Substitutions in a minibinder against a bacterial monooxygenase

The target is a bacterial monooxygenase: MITTIVQFALAEPISLEEAAKRFQSSAPKYHKLPGLIRKYYIRSEDGRTAGGVYLWESRDAAEKGYAGEWRARVAQLYGAEPVISWFESPVIVDNASGDTITAAA

The starting minibinder is: SPRELIRRIRRELEEIKRGGGELTEEVFQALVSMFHQLKAALEEARARGASPEIIAELKEVMRAVFVELDKFIDDF

None of these binders has been made or assayed, so every structure and outcome is a prediction.

Step 1 makes the binder substitutions F28→Y and H36→V in helix 2 and M62→I in helix 3. The starting design cannot be placed reliably on the target, so the old contacts are unknown. By the model, the variant is less likely to bind. It also lacks a dependable pose, leaving the result unexplained, and the start remains the parent sequence.

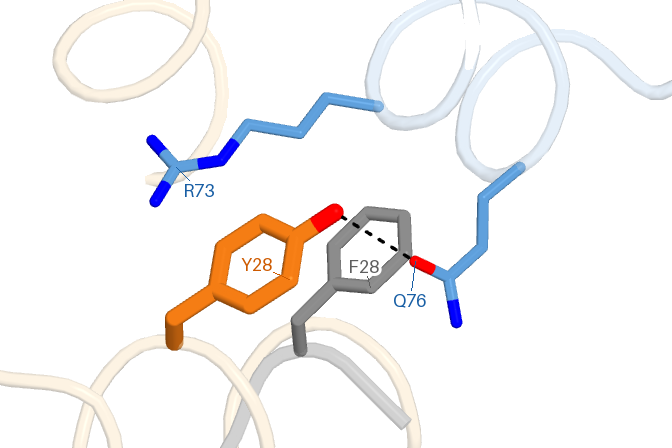
Binder F28→Y near target R73 and Q76, with the old side chain gray, the new one orange and target residues blue. Only one of the repeated predictions is pictured each time, with dashes for its possible hydrogen bonds; the discussion ignores those that don't recur across predictions.

Step 2 tries D70→Y and F72→W in helix 3, again without known contacts. Predicted binding becomes less likely. The placement is still too uncertain to suggest why, and both substitutions are dropped.

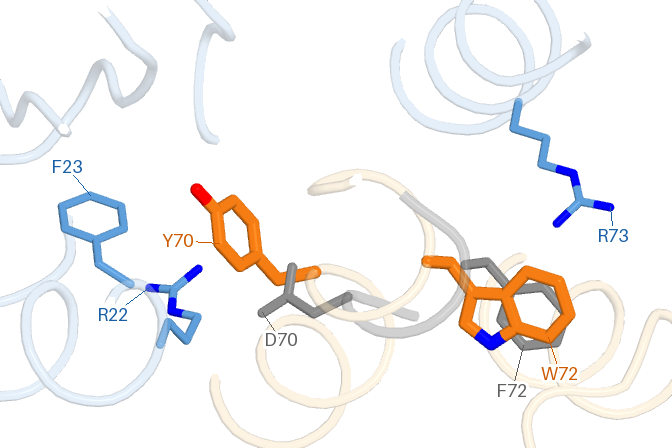
Binder D70→Y and F72→W near target R22, F23 and R73.

Step 3 makes K39→L in helix 2, where the lysine's contacts are unknown. The model finds this design more likely to bind, and it becomes the parent sequence. A credible pose emerges, with leucine against target A11. A nonpolar side chain plausibly suits that alanine's methyl group better than a charged one.

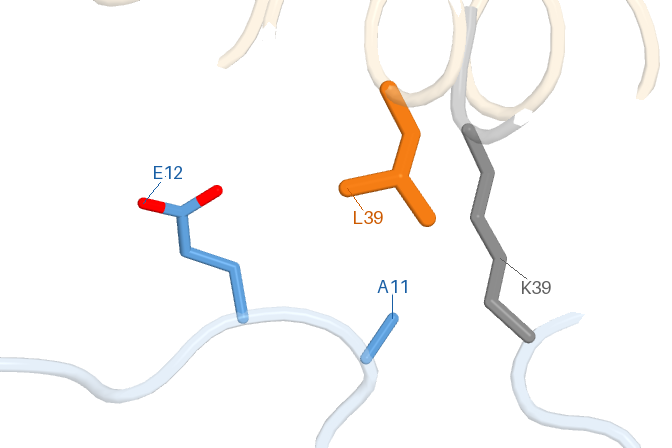
Binder K39→L near target A11 and E12.

Step 4 tries F72→E in helix 3. The phenylalanine lies against target R73, with which it also shares a backbone hydrogen bond. The variant is computed to be less likely to bind and is discarded. Glutamate only grazes R73, and binder E25 loses its salt bridge to that arginine. The added negative charge apparently cannot replace the ring's packing.

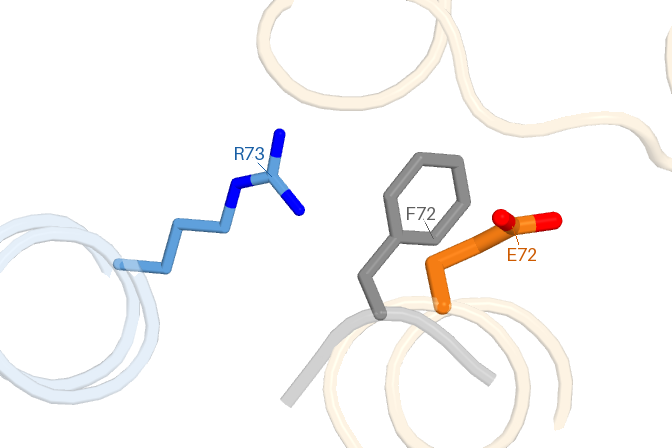
Binder F72→E beside target R73.

Step 5 combines F28→W in helix 2 with F66→L in helix 3. Binder F28 touches target R73 and Q76, while binder F66 touches target R22. Binding is more likely by the model, and both substitutions are kept. Each preserves its packing, tryptophan adds a hydrogen bond to target Q76, and binder D70 gains a salt bridge to target R22. Tryptophan's ring NH, a donor that phenylalanine lacks, may help, though neither substitution is tested alone.

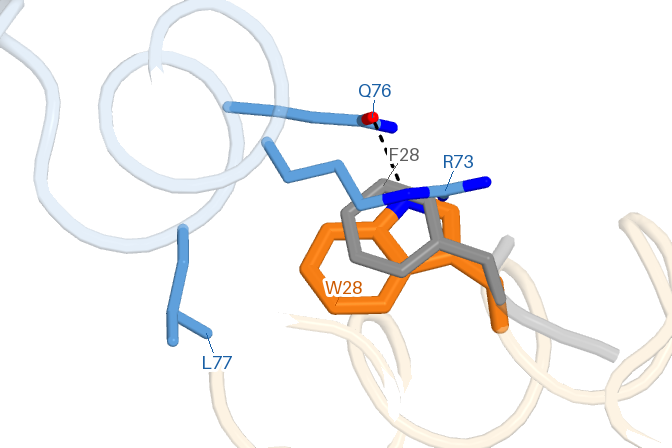
Binder F28→W near target R73, Q76 and L77.

Step 6 makes F72→H, replacing the ring that rests on target R73. The model rates binding less likely, so the parent sequence stands. Histidine has a backbone hydrogen bond to R73 but no longer packs there, and binder E25 again loses its salt bridge. In this pose, phenylalanine may hold the arginine in position.

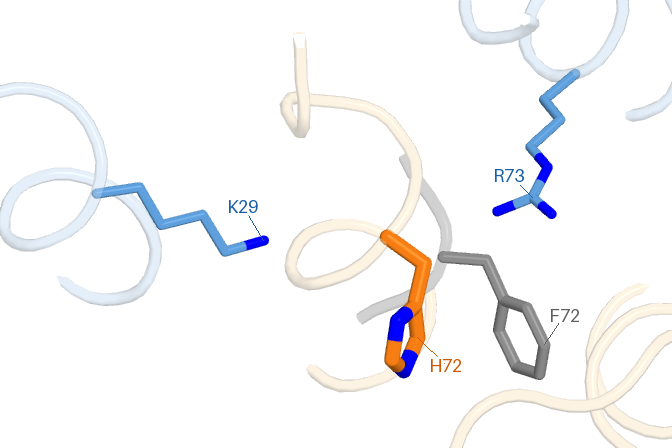
Binder F72→H near target K29 and R73.

Step 7 pairs F72→H with D74→P in the binder's terminal loop. F72 contacts target R73, and D74 forms a salt bridge with target K29. This pair is less likely to bind, by the model, and is set aside. Histidine only brushes target K29 and R73, while proline meets target W70. That nonpolar contact seems not to repay the lost packing and charge pairing.

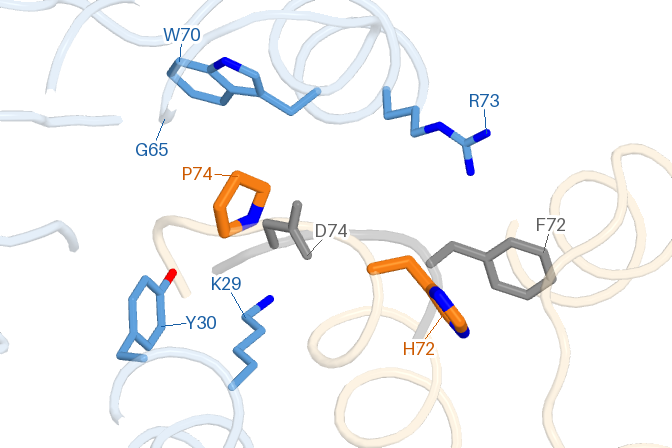
Binder D74→P and F72→H near target K29, W70 and R73.

Step 8 tries L39→R in helix 2 and F76→L at the binder's end. L39 touches target A11 and E12, and F76 sits against target Y54, Y66 and W70. Modelled binding is far less likely, and neither is kept. Arginine retains only the A11 contact, leucine keeps the aromatic neighbors and adds target G65, and binder H36 loses its hydrogen bond to the backbone of target L77. Restoring charge at 39, removing the ring at 76, or both could be responsible.

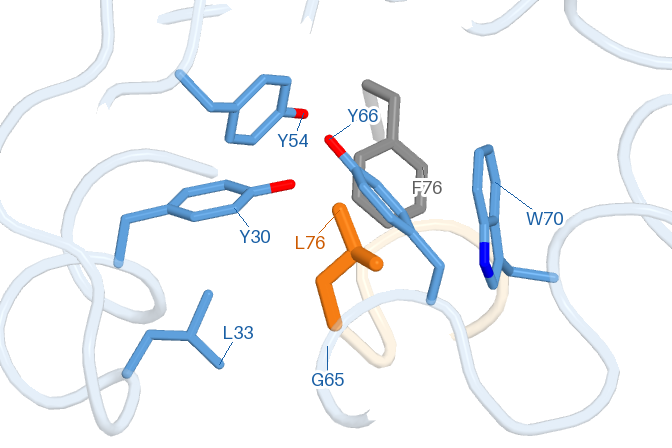
Binder F76→L near target Y54, Y66 and W70, with the old binder laid onto the new pose.

Step 9 makes L69→I and F72→H in helix 3 and D75→P in the loop. L69 touches target L77, F72 touches target R73, and D75 has a backbone hydrogen bond with target Y30. The design is far more likely to bind, by the model, and all three enter the parent sequence.

Isoleucine stays on target L77, histidine makes a backbone hydrogen bond with target K29, and proline nestles against target F8, V74 and Y78. Binder F76 now lies among target R22, F23, Y41, A50 and G51. A rigid, nonpolar proline may shape the loop to fit these surfaces, but the gain belongs to the trio. Histidine was unfavorable alone, so its effect either depends on context or is outweighed here.

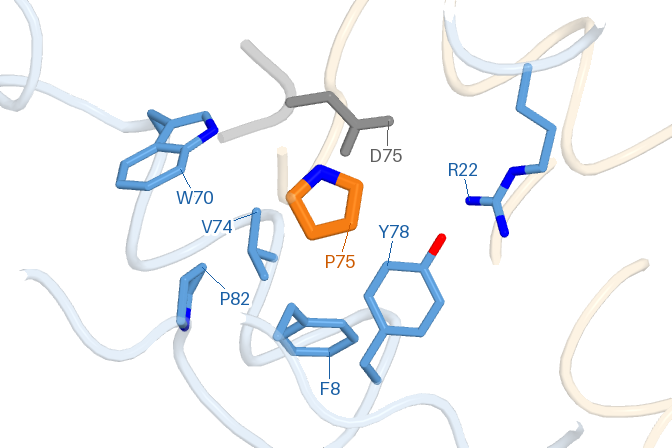
Binder D75→P near target F8, V74 and Y78, with the old binder laid onto the new pose.

Step 10 tries F76→Q. Besides filling the site around target F23 and Y41, F76 makes backbone hydrogen bonds with target K39, G52 and Y54. The prediction is that binding is far less likely, so phenylalanine stays. Glutamine loses all these contacts and makes just a backbone hydrogen bond with target G65. The aromatic side chain probably anchors the tail where its backbone can pair with the target.

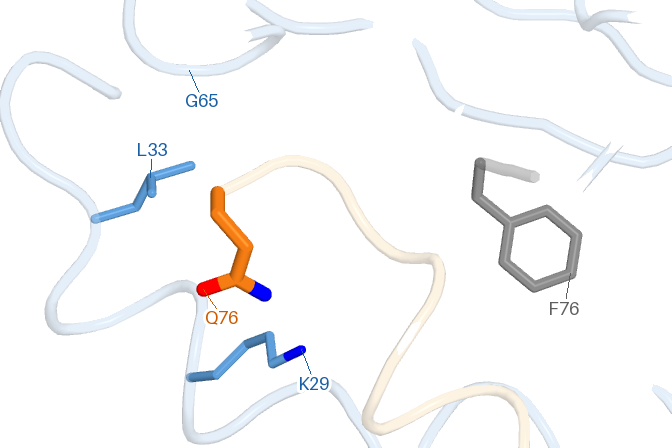
Binder F76→Q near target K29, L33 and G65, with the old binder laid onto the new pose.

Step 11 combines H72→T, P75→I and F76→T, at positions that meet target K29, the F8 patch and the F23 site, respectively. The model makes this variant far less likely to bind, and it is dropped. Binder T72 has no lasting contact, I75 moves to a surface including target Y30, W56 and W70, and T76 hydrogen-bonds to target Y30 and Y54. These contacts appear to be a poor exchange for the tail's former packing.

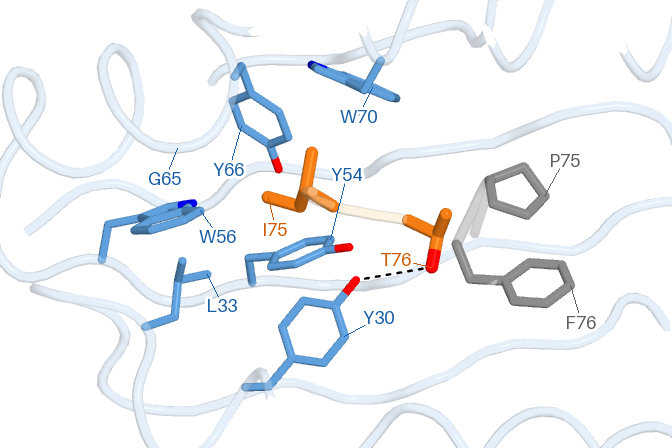
Binder F76→T and P75→I near target Y30, Y54, W56 and W70.

Step 12 makes F35→V and L42→K in helix 2 and R63→K in helix 3. F35 covers target L77 and Y78, L42 scarcely reaches target E12, and R63 forms a salt bridge with target E18. Binding becomes far less likely in the model, and the parent sequence is unchanged. Binder K42 gains a salt bridge to target E12, but valine misses target Y78 and binder K63 hardly meets target E18. The losses seem to outweigh the new charge pair.

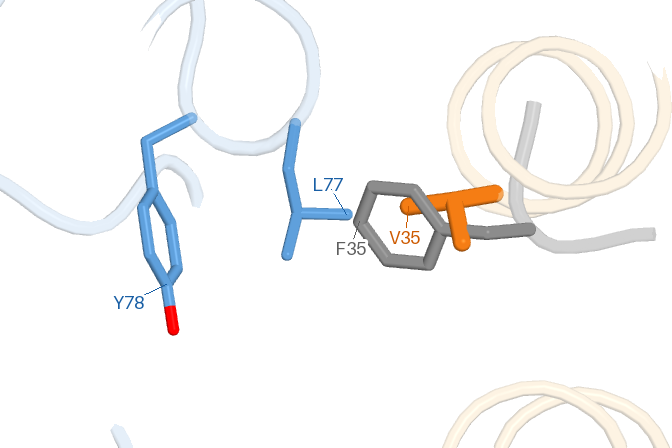
Binder F35→V near target L77 and Y78.

Step 13 tries W28→N, P75→K and F76→D. W28 contacts target R73, Q76 and L77, while P75 and F76 occupy the target's F8 patch and F23 site. By the model, the result is far less likely to bind, and it is rejected. No reliable pose remains, plausibly because polar or charged groups replace so much nonpolar surface.

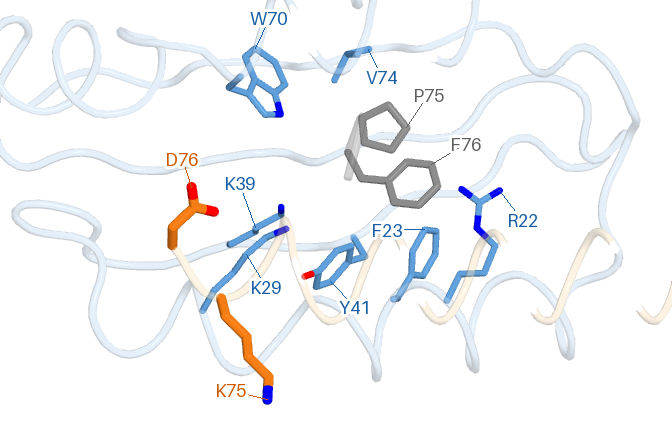
Binder F76→D and P75→K near target F23, Y41 and V74, with the variant laid onto the earlier pose.

Step 14 makes L23→F in a binder loop and K71→D in helix 3. L23 only skims target R73, as K71 does target S25 and K29. Computed binding is far less likely, and both are discarded. The phenylalanine packs against target R73, the aspartate has no stable partner, and binder W28 and L66 lose target L77 and Y78, respectively. Changes at the rim may disturb central packing, though the local contacts do not show how.

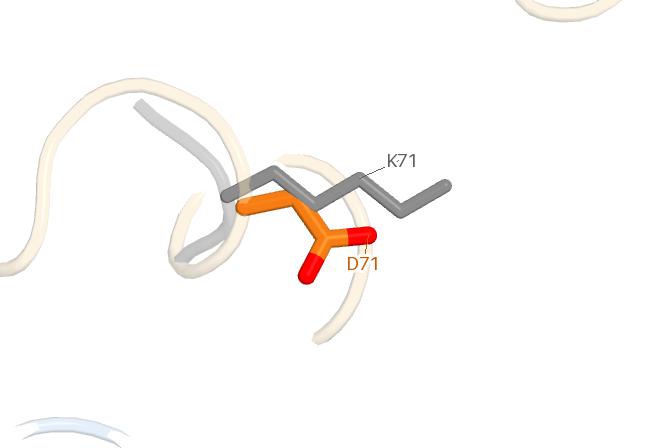
Binder K71→D, with the old binder laid onto the new pose and no target residue close enough to draw.

Step 15 tries R63→V, D70→E and K71→E in helix 3. R63 and D70 form salt bridges with target E18 and R22, respectively, while K71 lightly touches target S25 and K29. The model judges the variant less likely to bind, and it is not kept. Valine touches target E18 without pairing charges, binder E70 keeps its salt bridge but not its packing, and binder E71 grazes target K29. Losing the E18 salt bridge may contribute.

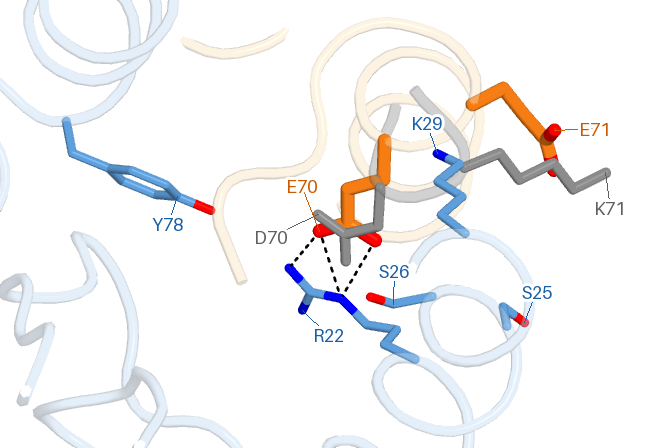
Binder D70→E and K71→E near target R22, S25 and K29.

Step 16 combines W28→L and R46→N in helix 2 with P75→L. W28 meets target R73, Q76 and L77, R46 pairs with target E12, and P75 rests on the target's F8 patch. The design is predicted to be far less likely to bind and is dropped. It cannot be placed with confidence, which suggests that staying nonpolar at 28 and 75 is insufficient, or that the salt bridge matters.

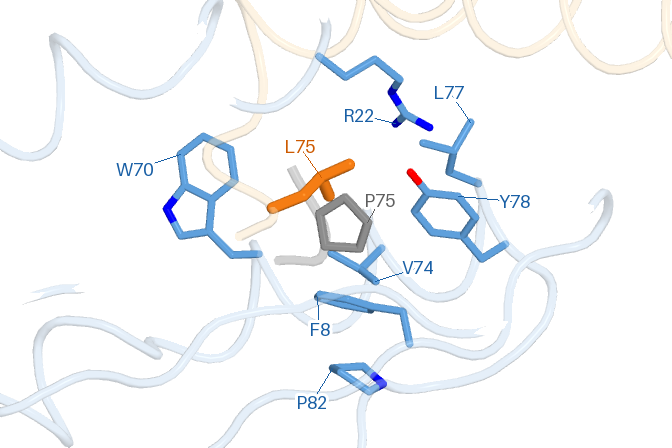
Binder P75→L near target F8, V74 and Y78.

Step 17 makes P75→K alone, replacing the residue against target F8, V74 and Y78. Binding is far less likely, by the model, so proline stays. Lysine makes only glancing contact with target F8, the pose shifts, and binder W28 and L66 lose target L77 and Y78. A flexible, charged residue probably neither suits this nonpolar patch nor holds the loop's shape.

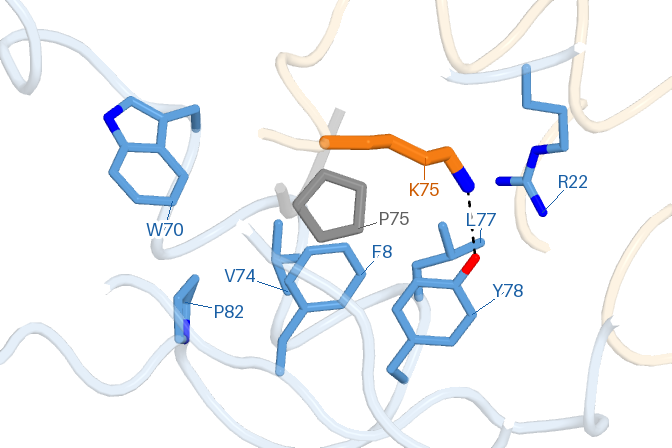
Binder P75→K near target F8, V74 and Y78.

The best design comes from step 9 and carries F28→W, K39→L, F66→L, L69→I, F72→H and D75→P. By the model, it is far more likely to bind than the start, and its interface is confidently predicted.

Its sequence is: SPRELIRRIRRELEEIKRGGGELTEEVWQALVSMFHQLLAALEEARARGASPEIIAELKEVMRAVLVEIDKHIDPF

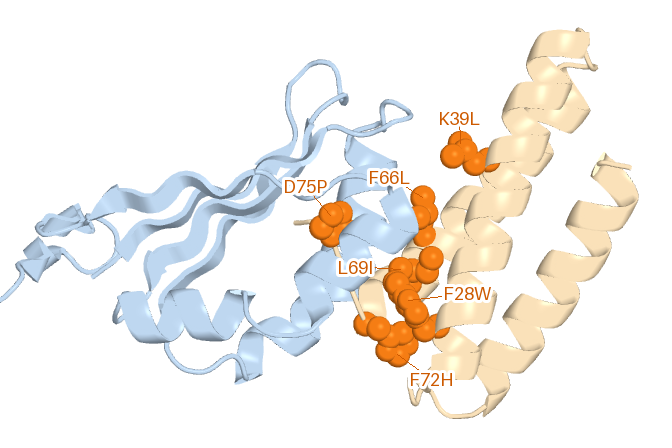
The whole final complex, with the target pale blue, the binder pale orange and side chains that differ from the start as orange spheres.

The predictions most clearly favor a binder tail with proline at 75, against target F8, V74 and Y78, and phenylalanine at 76, beside target F23 and Y41. Leucine is favored over lysine at binder position 39. With less direct evidence, they favor binder W28 against target R73 and hydrogen-bonded to target Q76, along with nonpolar binder V32, F35, L66 and I69 over target L77 and Y78. Around this core, binder Q29 and H36 supply hydrogen bonds, and binder E25, R46, R63, D70 and D74 pair with the opposite charges of target R73, E12, E18, R22 and K29, respectively.

The predictions disfavor polar or charged replacements at binder positions 75 and 76, and combinations that shrink W28 or F35 or break existing salt bridges. They also favor checking the whole interface after each substitution, since a new local contact often comes with lost packing on target L77 and Y78.